# Designing a nanobody against a GntR family regulator

The target is a bacterial GntR family transcriptional regulator.

Target sequence: MLIIVDPHSGVPVYRQLMDQIKFHITTGLLKPGDELPSTRTLSSELGVNPMTISKAYSFLEREDVVERRPGRPLVVKSLPGETIKDKKMDQLKESLSSTVTMVKQLGIEYEEALKTFRELLEDKSDATAHYKEDDK

Starting nanobody, numbered sequentially along the chain: QVQLVESGGGLVQSGDSLRLSCTASGRTFGLDFMGWYRQAPGKRRELVADITRSGSTDYADSVKGRFTISRDNTKDTVYLQMNSLKPEDTAVYYCNAADPRVLGEYWGKGTQVTVSS

Predicted complex (target, then binder):
């Protein structure tokens, strides 16, 4: 599982961890029924104290995106389709919010911005590599 | 609702010691994590030390061996013993507490620590 932390970003490391894990869940890289690594395994992989990972895992459990099982690793929950869609849209809106700010600061015209976004979504070039190309 | 109040900051000389305290009040049941962050002038906020209710600890590499975090669960108070202080430790030190059961994360107003050479 690819997770990149920056202890000097100003954002607590546990917040960075939980945000990236939620992103993997909503993109489908972590699927319902998948187990999260143990705190010690992830600690070793990331060079992060197990306590920090346990903190992130506790918040994820409370947000109901993973579930704790006695004596077993946390598991990604199967969520209702409405709930998954809402989480995906929230993530999209969060990402677009900063882009909208940049568009306004650069003075890009409304219709030009929309056209550019549509072209990127239709991606016949390498503009936004790695998103899943899915049929219509 | 939880309020965190820090005390013990001040101006000291290099090599001196200080002890910070932070007391939580309000709905303090479930504060599994308490700790300290700091923000030096011109820098981003960073973790200094964190401690669980059971006593497990984490320290930034820059303070290991010099700083000790401890906690008194009967008083809902976390302490930071800062020994062998250096000018690089100059920062505003913020108390932090977390209660994941209610998605609670709380911050104090901060206390200034200034270490002169």
């Amino acid at each position: 599982m690819l997770i990149i932390v920056d202890p000097h970003s100003g954002v607590p490391v546990y917040r960075q961890l939980m945000d990236q894990i939620k992103f993997h869940i909503t993109t489908g890289l972590l699927k319902p029924g998948d187990e999260l690594p143990s705190t010690r395994t992830l600690s070793s992989e990331l060079g992060v104290n197990p306590m920090t990972i346990s903190k992130a895992y506790s918040f994820l459990e409370r947000e109901d995106v993973v579930e704790r099982r006695p004596g077993r690793p946390l598991v990604v929950k199967s969520l209702p389709g409405e709930t998954i869609k809402d989480k995906k849209m929230d993530q999209l809106k969060e990402s677009l919010s900063s882009t909208v700010t940049m568009v306004k600061q650069l003075g890009i015209e409304y219709e030009e911005a929309l056209k550019t976004f549509r072209e990127l979504l239709e991606d016949k070039s390498d503009a936004t590599a790695h998103y899943k190309e899915d049929d219509k | 609702q939880v309020q965190l109040v820090e005390s013990g900051g001040g101006l000291v000389q290099s090599g001196d010691s200080l002890r910070l305290s932070c007391t939580a009040s309000g709905r303090t049941f479930g504060l599994d994590f308490m700790g300290w962050y700091r923000q030096a002038p011109g820098k981003r906020r960073e973790l200094v030390a964190d401690i669980t209710r059971s006593g497990s600890t984490d320290y930034a590499d820059s303070v290991k061996g010099r700083f000790t975090i401890s906690r008194d669960n009967t008083k809902d108070t976390v302490y930071l013993q800062m020994n062998s202080l250096k000018p690089e430790d100059t920062a505003v030190y913020y108390c932090n507490a977390a209660d994941p059961r209610v998605l609670g994360e709380y911050w104090g107003k901060g206390t200034q620590v200034t270490v002169s050479s």

Every structure and effect on binding here is a prediction model's estimate, and none has been measured.

1. What happens when the nanobody takes N96S, P100R and R101A together? In CDR3, Asn96 grazes target Lys55, Pro100 rests on target Ser58 and Phe59, and the Arg101 backbone hydrogen-bonds to target Arg62. Result: The mutant ranks far lower than the reference, the best design so far, which here is the starting nanobody. It has no reliable pose. A positive charge at 100 may clash with target Arg62, but the three effects cannot be separated.

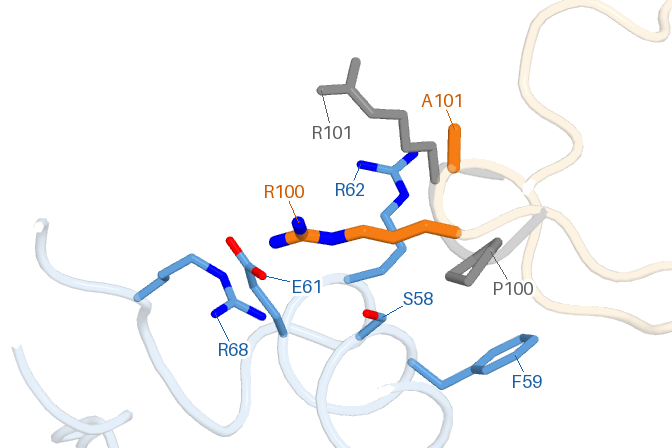
P100R and R101A overlaid on the earlier pose near target Ser58, Phe59 and Arg62, with old side chains gray, new ones orange and target residues blue. Dashes in these pictures mark polar contacts in a single prediction; the description keeps to bonds found in a majority of the models.

2. What does G104D do? Gly104, in CDR3, only brushes target Phe59. Result: The mutant is far less likely to bind, by the model, which cannot place it with confidence. The loop may need glycine's flexibility or lack of bulk.

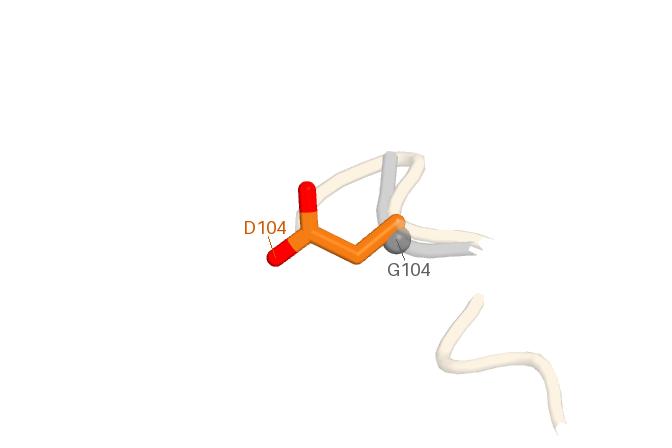
G104D overlaid on the earlier pose, with no target residue close enough to draw.

3. How does R101Y fare on its own? Arg101 holds target Arg62 through its backbone. Result: The mutant underperforms in silico, and its placement is uncertain. Tyrosine could make the same backbone bond, so the contacts do not explain the loss.

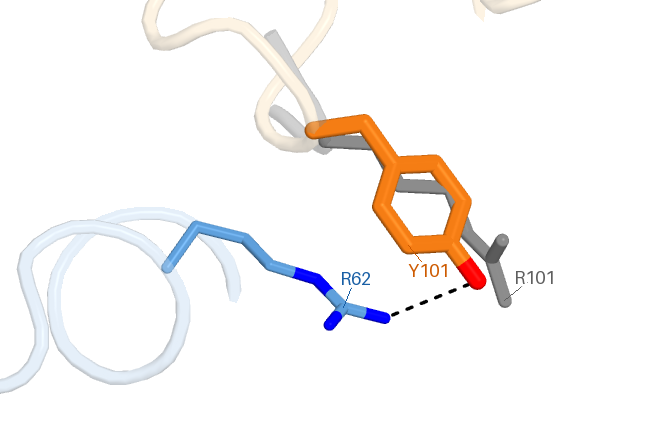
R101Y beside target Arg62.

4. And R101F? It puts a ring with no hydroxyl in place of the same arginine, whose backbone bonds to target Arg62. Result: Predicted binding is far worse, with no dependable pose. Since both aromatics lose ground, arginine's charged, flexible side chain may help the loop in ways its contacts do not show.

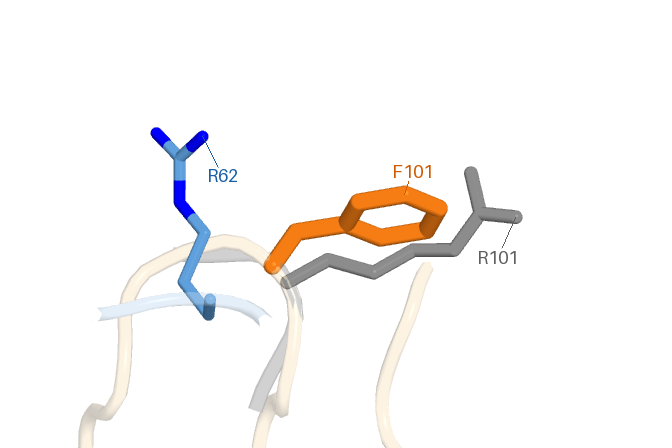
R101F overlaid on the earlier pose beside target Arg62.

5. What follows from S56L, P100L and R101S? Ser56, in CDR2, skims target Met51, while Pro100 and Arg101 engage target Ser58, Phe59 and Arg62. Result: The combination is computed to be highly unfavorable, and the model settles on no pose. Losing Arg101 may contribute, though either leucine could too.

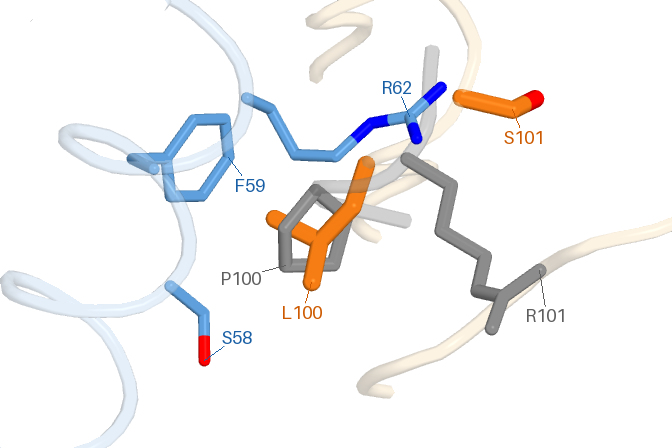
P100L and R101S with target Ser58, Phe59 and Arg62.

6. What do F33Y and P100V do as a pair? Phe33, in CDR1, lies against target Met51 and Lys55, and Pro100 against target Ser58 and Phe59. Result: The mutant ranks higher and becomes the reference. Tyr33 keeps both contacts and adds a hydrogen bond to the target's Lys55 backbone. Val100 keeps proline's partners and also reaches target Arg62. The added hydroxyl and the branched hydrophobe may each improve the fit, but neither is tested alone.

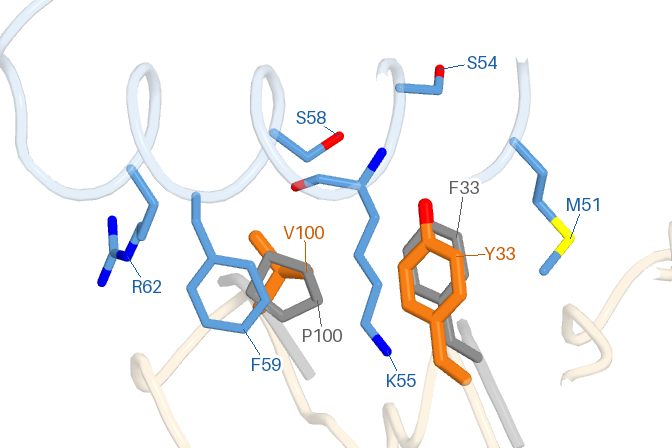
P100V and F33Y with target Met51, Lys55, Ser58, Phe59 and Arg62.

7. What is the effect of E105Q? Glu105, in CDR3, hydrogen-bonds to target Tyr14. Result: The mutant underperforms badly in silico and has no trustworthy pose. Glutamine has nearly the same shape, so the negative charge probably matters. Target Arg15, which forms a salt bridge with Glu105 in the starting design, may be why.

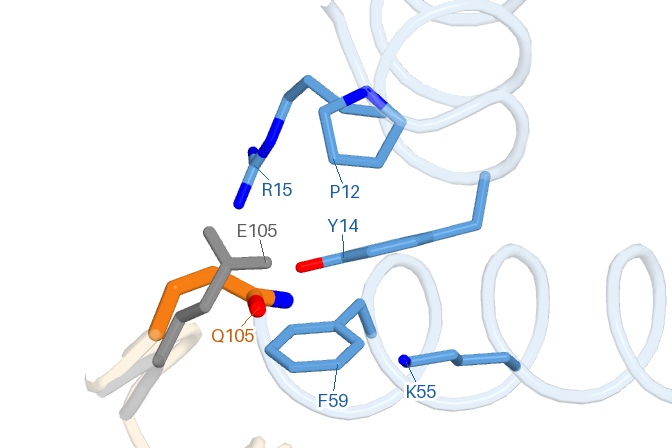
E105Q overlaid on the earlier pose near target Tyr14 and Arg15.

8. What does D50E change? Asp50, in CDR2, contacts target Met51 and forms a salt bridge with target Lys55. Result: The mutant is predicted to bind better, so it is the new reference. Glu50 keeps both interactions, and its extra methylene may let the acid meet the lysine more comfortably. The gain comes even though the nanobody's Tyr33 leaves target Met51 and its Asp58 loses a hydrogen bond to target Thr52.

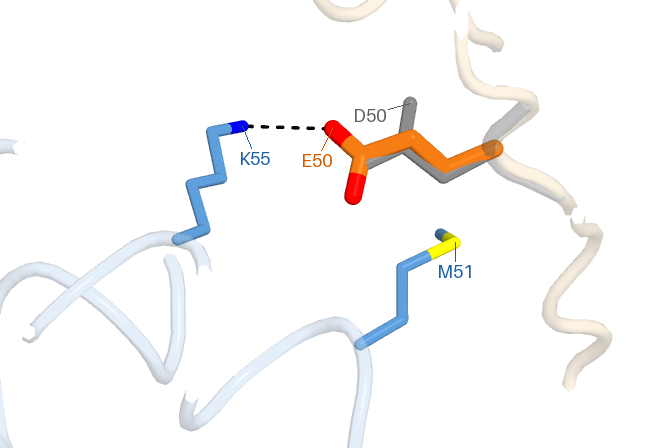
D50E with target Met51 and Lys55, the old binder overlaid on the new pose.

9. How do Y33I, D99N and L103D fare? Tyr33 leans on target Lys55. In CDR3, Asp99 grazes target Phe59, and Leu103 sits against target Phe59, Arg62 and Glu63. Result: This mutant ranks far lower, with no credible pose. Asp103 would put a charge beside the target's aromatic ring and like-charged Glu63, a plausible cost, although the other substitutions may share the blame.

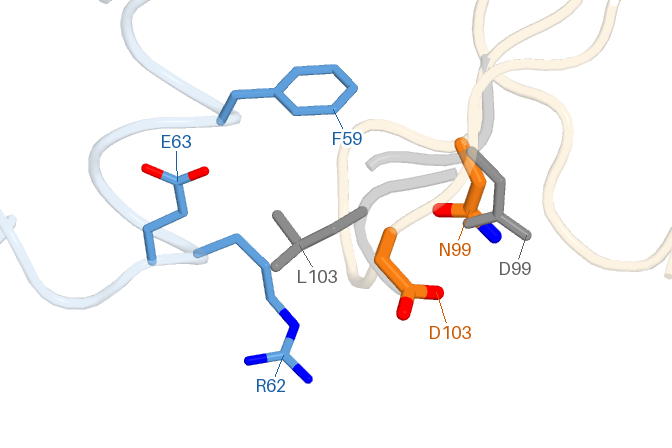
L103D and D99N overlaid on the earlier pose near target Phe59, Arg62 and Glu63.

10. What about I51L, T57Q and G104S? All three old residues make only light contact: CDR2's Ile51 with target Met51, its Thr57 with target Asn49 and Met51, and Gly104 with target Phe59. Result: By the model, binding is far less likely. The new residues remain marginal, and the nanobody's Asp58 gains contact with target Met51, but framework Arg45 loses its backbone pairing with target Gly10. Altered loop shapes may tilt the whole nanobody.

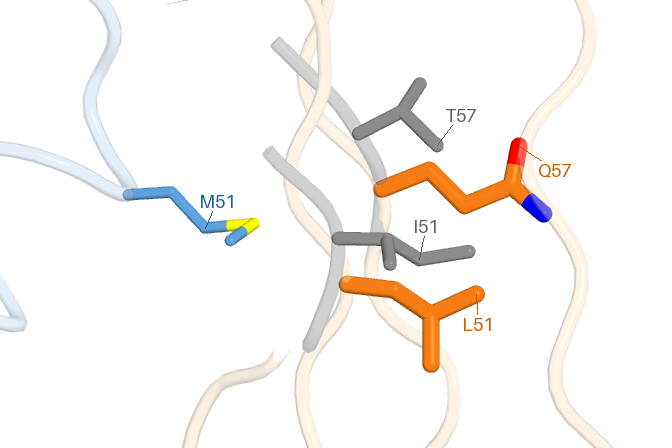
T57Q and I51L beside target Met51.

11. What comes of E50D, L103V and E105G? Glu50 meets target Met51 and Lys55, Leu103 covers target Phe59, Arg62 and Glu63, and Glu105 lies against and hydrogen-bonds to target Tyr14. Result: The set is computed to be strongly unfavorable, leaving the pose unresolved. Asp50 supports a pose in earlier designs, so the two CDR3 substitutions are the likelier cause.

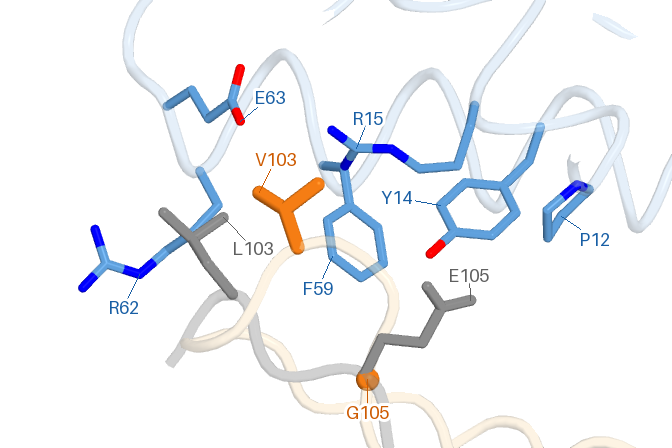
L103V and E105G overlaid on the earlier pose near target Tyr14, Arg15, Phe59, Arg62 and Glu63.

12. How does E50L compare? Glu50 both touches target Met51 and pairs with the charge of target Lys55. Result: Predicted binding falls sharply, and no convincing pose emerges. Leucine could suit the methionine but cannot form a salt bridge. With Asp and Glu both workable, the charge appears to be what counts.

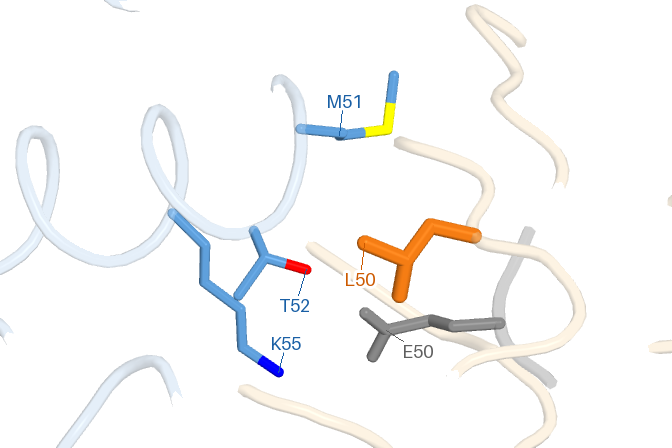
E50L with target Met51, Thr52 and Lys55.

13. What do S56P, D58T and R101L bring? Ser56 skims target Met51, CDR2's Asp58 touches and hydrogen-bonds to target Asn49, and the Arg101 backbone bonds to target Arg62. Result: The mutant ranks far below the reference. The new residues keep all those contacts, and the nanobody's Glu105 even regains its salt bridge with target Arg15, but the pose shifts. The contacts offer no explanation for the drop.

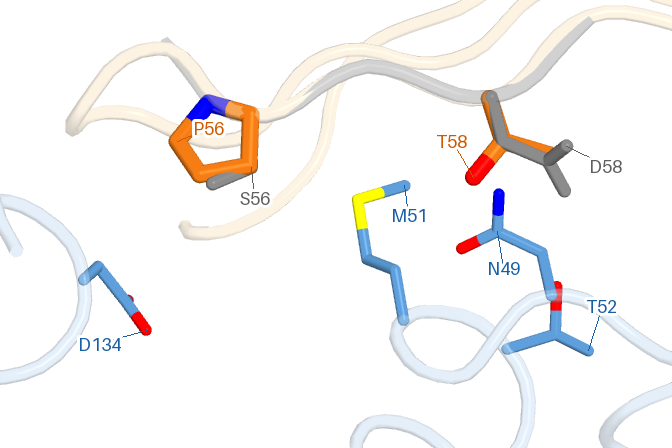
D58T and S56P near target Asn49, Met51 and Thr52, the old binder overlaid on the new pose.

14. Where do Y33L, D58R and G104Q lead? Tyr33 rests on target Lys55, Asp58 bonds to target Asn49, and Gly104 brushes target Phe59. Result: The mutant is predicted to bind far worse and cannot be placed reliably. It loses an aromatic ring, reverses a charge and replaces a loop glycine, any of which might be responsible.

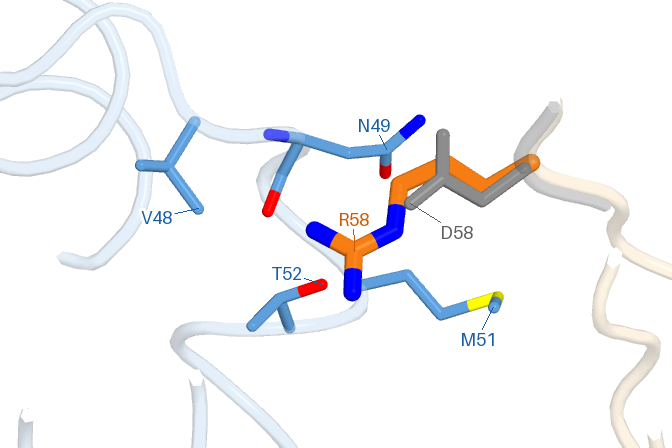
D58R overlaid on the earlier pose near target Asn49, Met51 and Thr52.

15. How do V100L and L103S perform? Val100 and Leu103 share target Phe59 and Arg62, with Val100 also on target Ser58 and Leu103 on target Glu63. Result: The pair underperforms by a wide margin in silico. Leu100 trades packing against Arg62 for a backbone hydrogen bond, and Ser103 retains only Phe59. Although the nanobody's Glu50 gains packing with target Lys55, framework Arg45 and Glu46 lose hydrogen bonds to target Gly10 and His8. Thinner cover of the target helix may unsettle the wider interface.

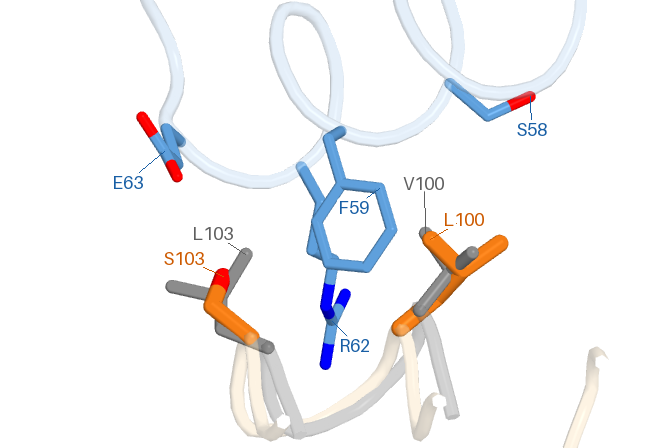
V100L and L103S with target Ser58, Phe59, Arg62 and Glu63.

16. What happens with S56G, D99E and V102S? Ser56 and Asp99 lightly touch target Met51 and Phe59, respectively, and CDR3's Val102 has no consistent partner. Result: The mutant outperforms the reference in silico and replaces it. The contacts at these positions are unchanged and do not account for the gain. Easier loop geometry or the removal of an exposed hydrophobe may help, but no substitution can be singled out.

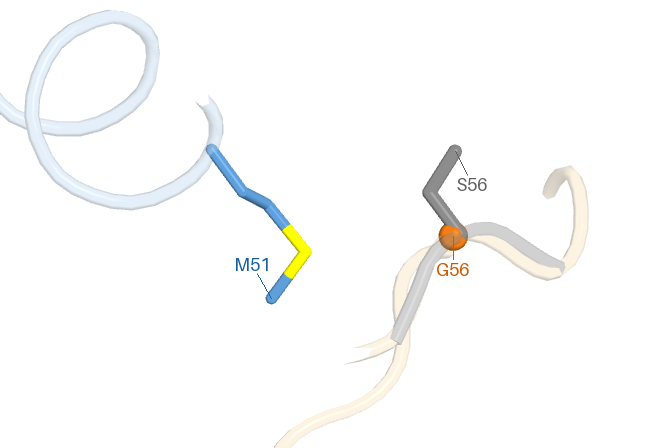
S56G beside target Met51.

17. What do E99V and V100E do? Glu99 grazes target Phe59, while Val100 lies against target Ser58, Phe59 and Arg62. Result: The exchange is computed to be very unfavorable, with no secure pose. Moving the acid from the edge onto the Phe59 surface probably costs more than nearby Arg62 can repay, though Val99 may also contribute.

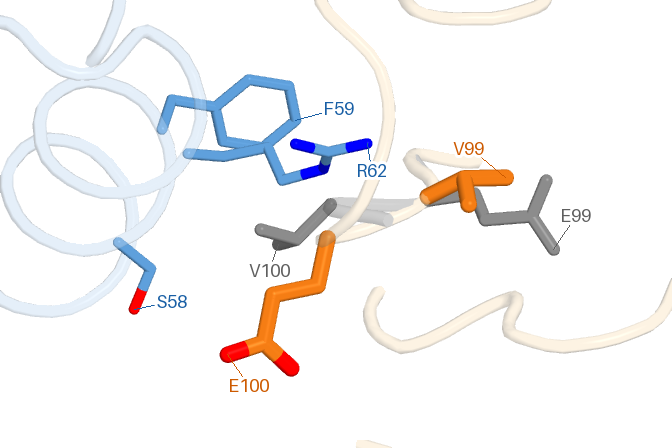
V100E and E99V overlaid on the earlier pose near target Ser58, Phe59 and Arg62.

18. What is the effect of D58E with L103A? Asp58 touches and hydrogen-bonds to target Asn49, and Leu103 now rests on target Arg62 and Glu63. Result: The mutant is much less likely to bind, by the model. Glu58 still touches Asn49 but hydrogen-bonds to target Thr52 instead, and Ala103 only skims target Phe59 and Arg62. Lost bulk at 103 is a plausible cause, as is the redirected bond.

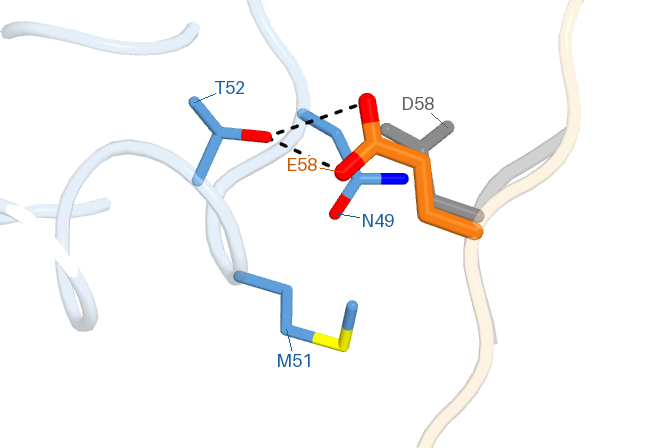
D58E with target Asn49, Met51 and Thr52.

The best design overall is mutant 16, carrying F33Y, D50E, S56G, D99E, P100V and V102S. It ranks far higher than the starting nanobody, and the model is confident of its interface.

Final sequence: QVQLVESGGGLVQSGDSLRLSCTASGRTFGLDYMGWYRQAPGKRRELVAEITRSGGTDYADSVKGRFTISRDNTKDTVYLQMNSLKPEDTAVYYCNAAEVRSLGEYWGKGTQVTVSS

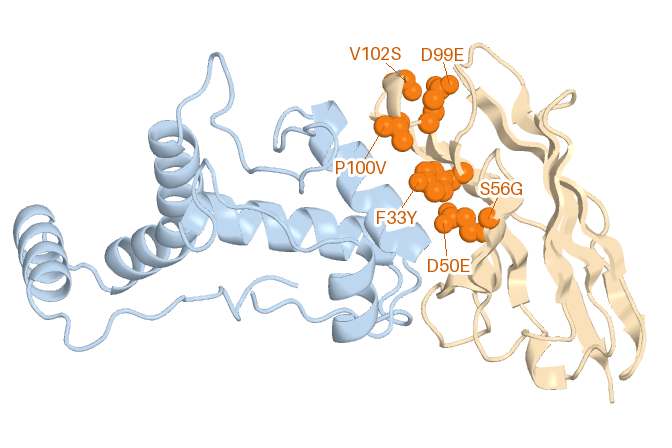
The final complex, with the target pale blue, the binder pale orange and side chains that differ from the start as orange spheres.

What does this target want from a binder? The predictions favor two acids on the nanobody: one at 50, preferably Glu, paired with target Lys55, and Glu105 against target Tyr14, near Arg15. They also favor nonpolar cover of the target helix bearing Ser58, Phe59, Arg62 and Glu63, supplied by Ala98, a compact Val100 and a full-sized Leu103. Tyr33 against target Lys55 and Asp58 against target Asn49 complete the preferred set, although the evidence at 33, 58, 100 and 103 comes only from combined substitutions.

Arg101 and Gly104 look worth keeping, since every mutant that replaces either ranks lower. The framework contacts are never substituted, but also carry the modelled interface: Tyr37 and Trp107 lie on target Pro12, while Arg44, Arg45 and Glu46 hold the target loop from His8 to Gly10.

The predictions argue against neutralizing either acid at 50 or 105, putting an aromatic at 101 or adding a side chain at 104. More tentatively, they discourage a charge at 100 and a small or polar residue at 103.